The target is a DUF3892 domain-containing protein: MNSAEREEVVAVRKNDEGDIIAFKFATGREVDYKEAQLMAKAEQINNVSVIKGKDGDDHLRSNPDGTKANNLDQLPLF

The starting binder is a nanobody, numbered sequentially rather than by an antibody scheme: QVQLQESGGGLVQAGGSLRLSCAASGSSDSISSAGWYRQAPGKEREFVAAILSSGTTLYADSVKGRFTISRDNAKNTVYLQMNSLKPEDTAVYYCAVIGESNRSRFYWGQGTQVTVSS

All structures and binding outcomes here are computational predictions, and none has been measured.

When Ser54Asn in the binder's CDR2 and Phe106Val in its CDR3 are modeled together, the complex is destabilized. One mutation lengthens a small polar side chain and the other removes an aromatic ring, but neither design docks convincingly, and we cannot divide the blame. The starting sequence remains the template, meaning the best design so far, on which each step is built.

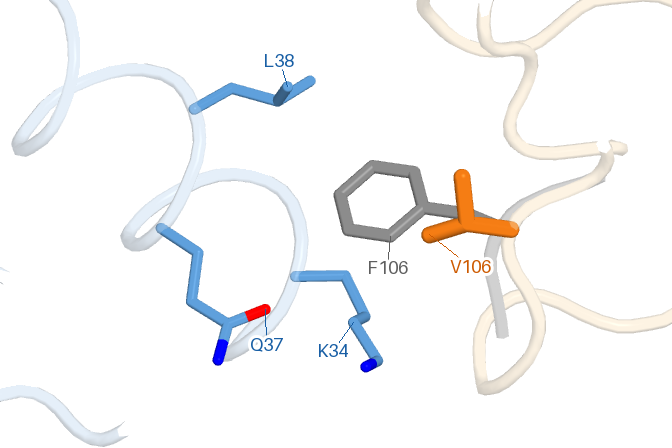
Phe106Val, with the old side chain in gray, the new one in orange and target residues Lys34, Gln37 and Leu38 in blue. These views use one predicted model apiece and draw its polar contacts as dashes; the text follows the consensus of the predictions, so the two can differ.

In this binder, Ile98Asn is predicted to reduce binding. A branched hydrocarbon in CDR3 gives way to a polar amide, but without a reliable pose we cannot tie the loss to any contact. Ile98 stays.

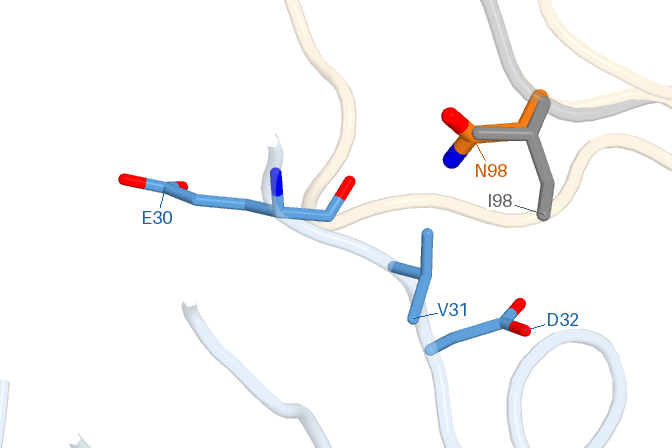
Ile98Asn near target Glu30, Val31 and Asp32, with the old binder superposed on the new pose.

Carrying Leu58Pro in CDR2, the binder is expected to bind worse than the template. Proline restricts the backbone and removes an amide hydrogen, which may disturb the local structure. That is only an inference from chemistry, since the docking remains uncertain, and the mutation is dropped.

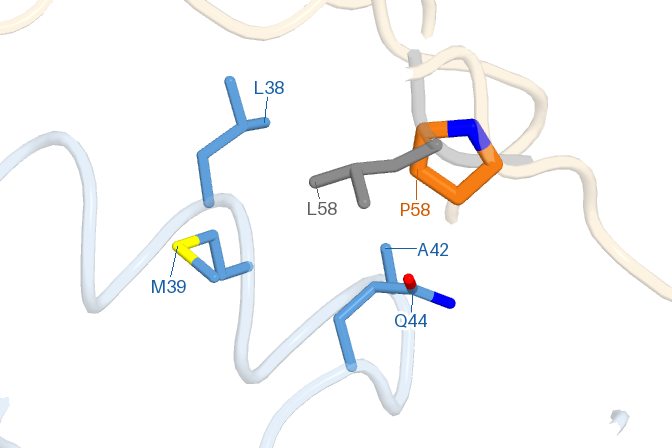
Leu58Pro with target Leu38, Met39, Ala42 and Gln44.

For Ser104Arg in CDR3, the model reports impaired binding. A long, positively charged side chain replaces a small neutral one. Neither version settles on the target well enough to tell us whether size or charge is responsible, and the serine is kept.

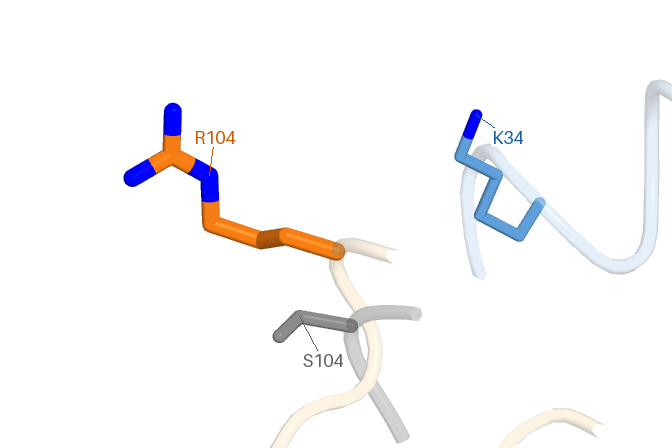
Ser104Arg beside target Lys34.

When Ser53His and Tyr59Ala are modeled together in CDR2, the complex is essentially unaffected. A ring is added at one position and removed at the other, with the binder's placement still unresolved. Both could be neutral or their effects could cancel, and the template stands.

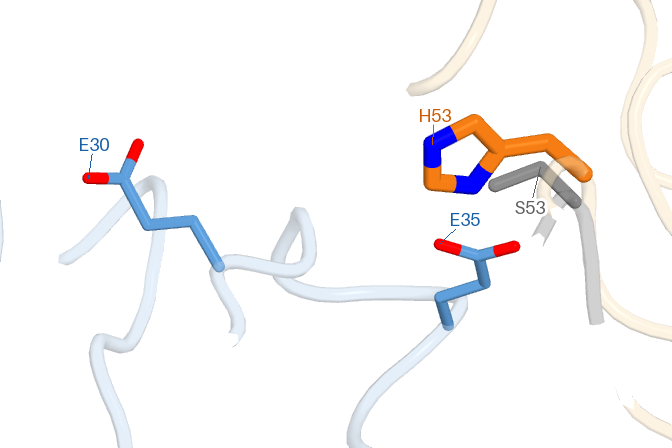
Ser53His with target Glu30 and Glu35.

Thr57Ile, also in CDR2, does not appreciably alter predicted binding. It keeps the branched shape while trading a hydroxyl for more hydrocarbon. There is still no dependable interface to inspect, and the mutation is not carried forward.

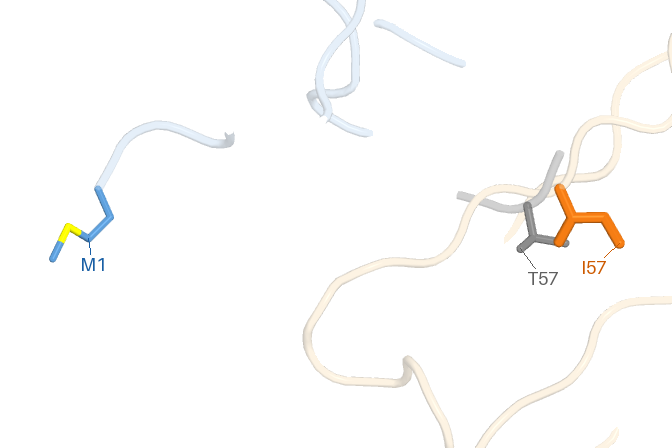
Thr57Ile with target Met1.

With Ser33Ala in CDR1, the binder is predicted to bind much like the template. This variant can be placed on the target, where its alanine just grazes the helical residues Glu35 and Leu38. Such light contact apparently adds little, and Ser33 remains.

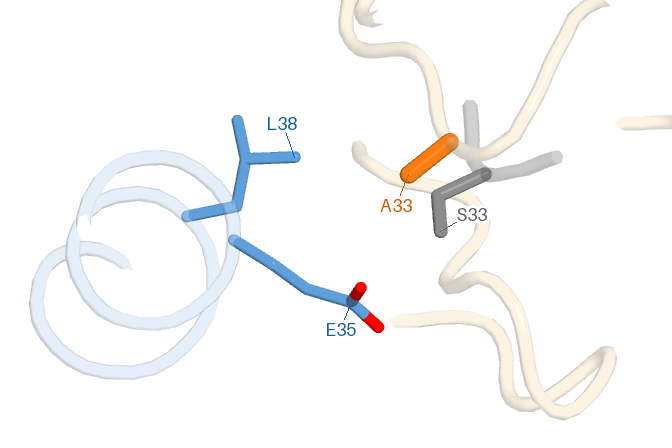
Ser33Ala next to target Glu35 and Leu38.

The model's verdict on Leu58Phe in CDR2 is improved binding. Where the template had no trustworthy pose, the variant rests its new ring against target Met39, in the helix, and Gln44, in a loop. Methionine's flexible, polarizable side chain is a good partner for an aromatic ring, so the broader surface plausibly helps seat the binder in a way proline could not. This design becomes the template.

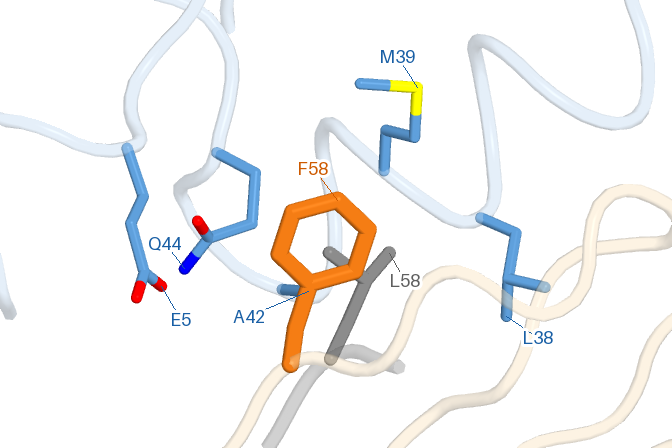
Leu58Phe among target Glu5, Leu38, Met39, Ala42 and Gln44.

When Phe106Val is modeled alone on this template, the complex is strongly destabilized. The CDR3 phenylalanine lies along the target helix against Lys34, Gln37, Leu38 and Lys41, where the leucine and the hydrocarbon stems of the lysines offer a nonpolar bed. Valine is probably too short to cover it, and the variant loses its defined pose. Phe106 is retained.

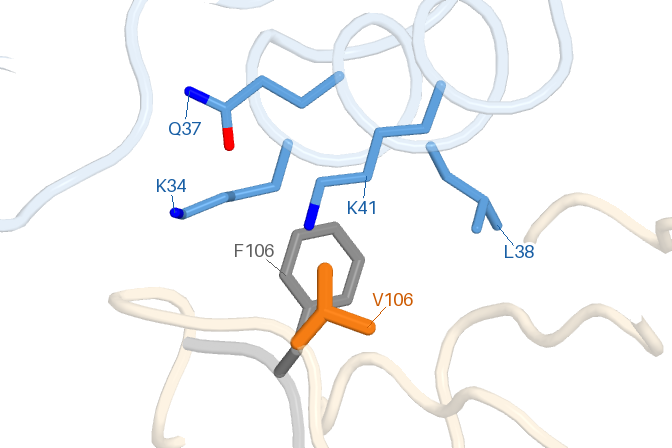
Phe106Val with target Lys34, Gln37, Leu38 and Lys41.

In CDR1, Ser33His reduces predicted binding. The template's serine sits against target Glu35 and hydrogen bonds to it, whereas the histidine variant cannot be placed reliably. Since alanine was tolerated here, albeit on the starting design, crowding by the ring seems a likelier cause than loss of the hydroxyl. The serine stays.

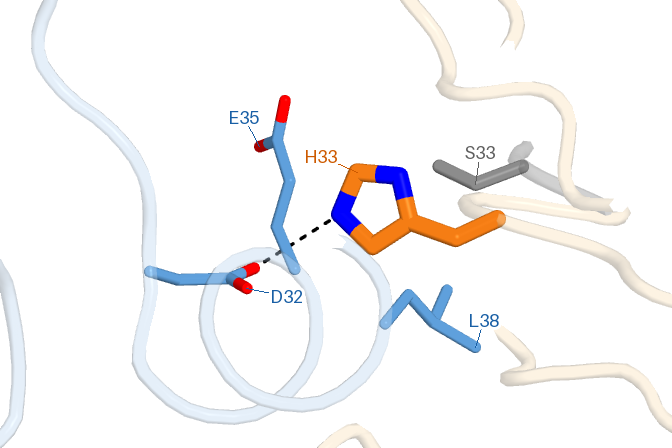
Ser33His near target Asp32, Glu35 and Leu38.

Carrying Tyr59Ile in CDR2, the binder is expected to bind about as well as the template. Although it directly follows the binder's Phe58, neither tyrosine nor isoleucine makes lasting contact with the target, which probably explains the indifference. The template is unchanged.

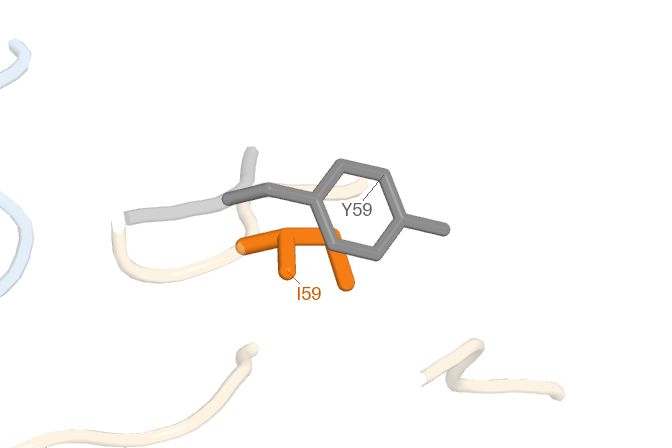
Tyr59Ile, with no target residue near enough to draw.

For Ser53Asn in CDR2 combined with Phe106Tyr in CDR3, the calculation gives impaired binding. Ser53 holds target Glu35 through hydrogen bonding that involves both backbone and side chain, and Phe106 covers the helix from Lys34 to Lys41. The variant has no settled pose. Asparagine may spoil the hydrogen bond geometry, or the tyrosine hydroxyl may be awkward to bury, but this step cannot separate the two. Neither is kept.

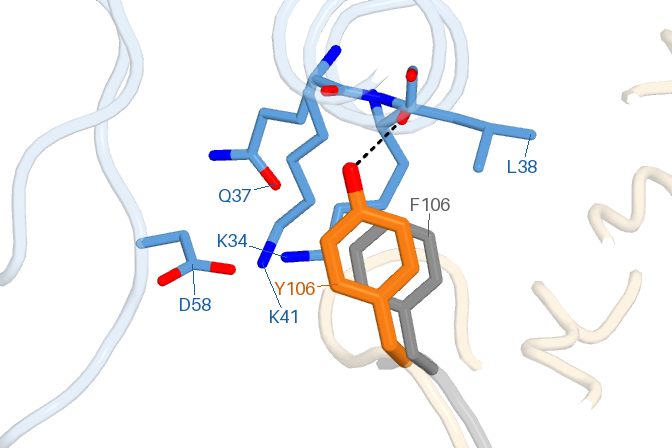
Phe106Tyr with target Lys34, Gln37, Leu38, Lys41 and Asp58.

When Gly35Arg in CDR1 is modeled, the complex is destabilized. The binder's glycine only brushes target Leu38, and with arginine the docking becomes uncertain. A light contact need not mean spare room: a large charged group here would probably crowd the leucine and be poorly solvated beside it. The glycine remains.

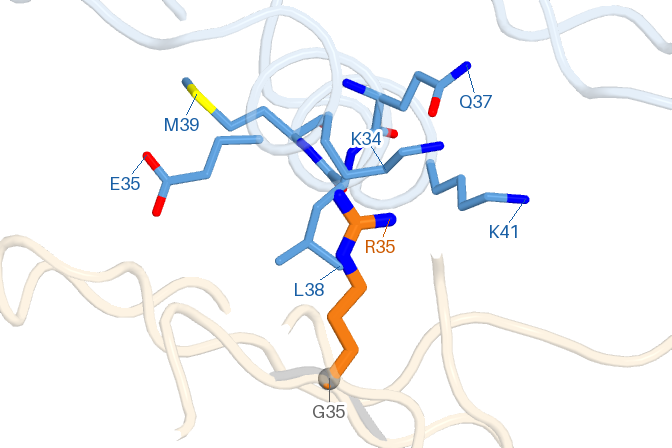
Gly35Arg superposed on the earlier design's pose, with target Lys34, Glu35, Gln37, Leu38, Met39 and Lys41.

In this binder, Ile98Thr in CDR3 greatly boosts predicted binding. Isoleucine lay against target Lys34, Glu35 and Leu38, while the smaller threonine keeps only Lys34, and the interface shifts around it. The binder's framework Tyr37 now meets target Leu38, and its CDR3 Arg103 reaches target Asp32 on a strand. In exchange, binder Ser33 loses its hydrogen bond to Glu35, Ser104 its backbone hydrogen bond to Lys34, and Phe106 its contact with Gln37.

The gain may therefore come from letting the binder settle differently against the helix. Polarity alone is an unlikely explanation, because asparagine did worse here on the starting design. Threonine trims the bulk while preserving isoleucine's branching at the beta carbon, and it joins Phe58 in the template.

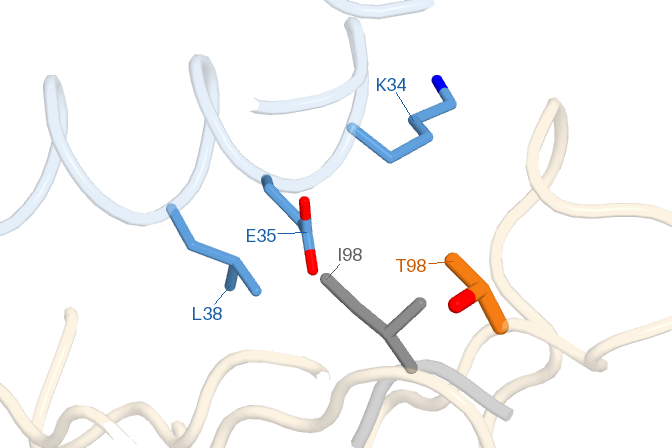
Ile98Thr with target Lys34, Glu35 and Leu38.

With Ser32Ala in CDR1 and Ser101Arg in CDR3, the binder is predicted to bind better than the template. Neither position touches the target consistently, before or after, so the contacts do not explain the gain. Loop conformation or longer-range electrostatics might contribute, but neither mutation can be credited alone. Both are carried forward.

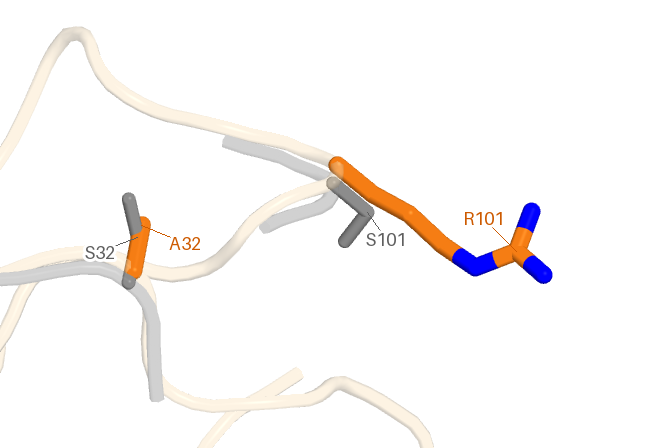
Ser32Ala and Ser101Arg, with no target residue close enough to show.

For the reversion Phe58Leu in CDR2, the model returns essentially unaltered binding. Phenylalanine contacts target Met39, Ala42 and Gln44; leucine keeps Met39 and Ala42 and exchanges Gln44 for Leu38. Nearby, binder Thr56 comes to rest against target Arg29 and hydrogen bonds to it. The ring that helped earlier thus seems replaceable in this setting, perhaps because the other contacts compensate. With no clear gain, the template keeps Phe58.

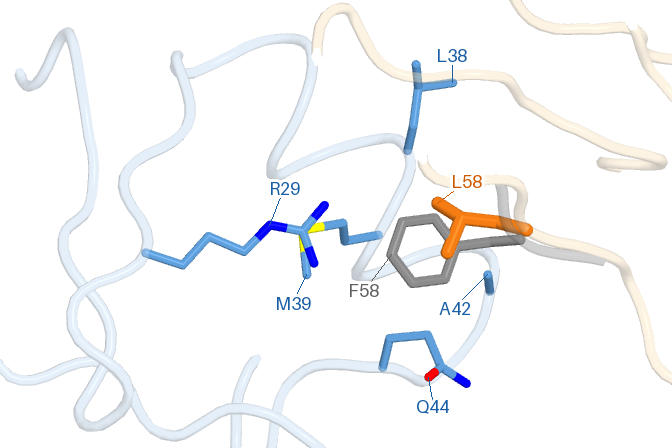
Phe58Leu among target Arg29, Leu38, Met39, Ala42 and Gln44.

When Phe58Gly in CDR2 and Phe106Tyr in CDR3 are modeled together, the complex is severely destabilized. Glycine removes the side chain that covered target Met39, Ala42 and Gln44, and tyrosine adds a hydroxyl to the ring that lay on Lys34 and Leu38. No convincing pose survives. Disturbing both nonpolar patches could account for the size of the loss, although each mutation's share is unknown, and both are discarded.

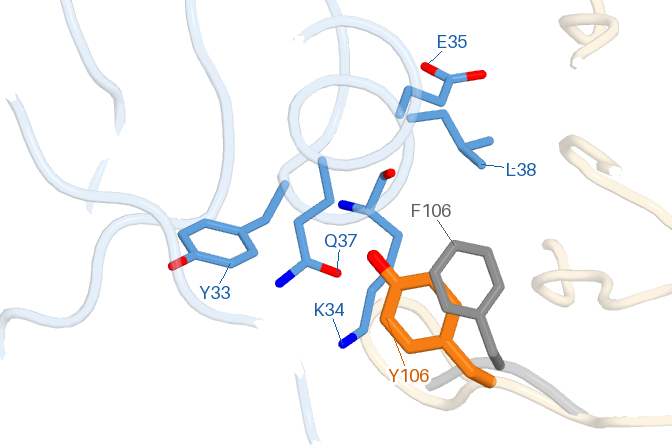
Phe106Tyr overlaid on the earlier design's pose, with target Tyr33, Lys34, Glu35, Gln37 and Leu38.

Ser104His in CDR3 leaves predicted binding about where it was. Serine and histidine alike only skim target Lys34, suggesting a peripheral position with room for the ring but little for it to do. That tolerance may not extend to arginine, which did worse on the starting design. Ser104 stays.

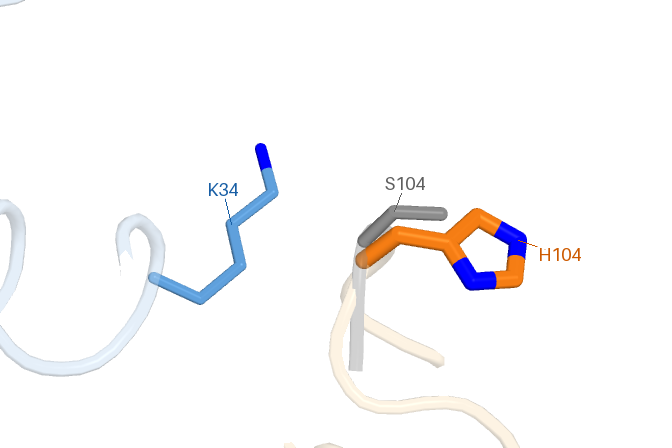
Ser104His beside target Lys34.

The best design overall carries Ser32Ala, Leu58Phe, Ile98Thr and Ser101Arg. It is predicted to bind far better than the starting nanobody, with moderate confidence in the modeled interface. Its sequence is: QVQLQESGGGLVQAGGSLRLSCAASGSSDSIASAGWYRQAPGKEREFVAAILSSGTTFYADSVKGRFTISRDNAKNTVYLQMNSLKPEDTAVYYCAVTGERNRSRFYWGQGTQVTVSS

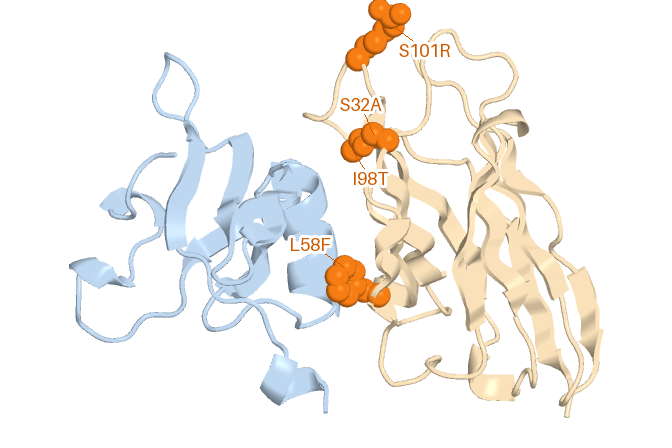
The whole final complex, with the target in pale blue, the binder in pale orange and the side chains that differ from the start as orange spheres.

Against this target, the predictions favor a binder that lays nonpolar side chains along the helix from Lys34 to Ala42. Binder Phe106 covers target Lys34 and Leu38 and is best left as phenylalanine. Position 58 wants a substantial hydrophobic residue against target Met39 and Ala42, with phenylalanine preferred at first and leucine comparable in the final setting. Other binder residues complete the surface, though none was varied: Tyr37 and Ala50 on target Leu38, Phe47 on Lys41 and Ala42, and Leu52 on Glu35 and Met39.

The target's acidic residues take polar partners, with binder Ser53 hydrogen bonding to Glu35 and Arg103 forming salt bridges to Asp32 and Glu35. Close to the helix, the predictions favor compact residues: a small side chain at binder position 33, glycine at 35 and especially threonine at 98. Ala32 and Arg101 are favored as a pair, for reasons the contacts do not reveal. The models argue against bulk at 33 or 35, proline at 58, asparagine at 98, arginine at 104 and, most strongly among single mutations, valine at 106. Asparagine at 53 or 54, glycine at 58 and tyrosine at 106 also deserve caution, though each fared badly only in combination and was never tried alone.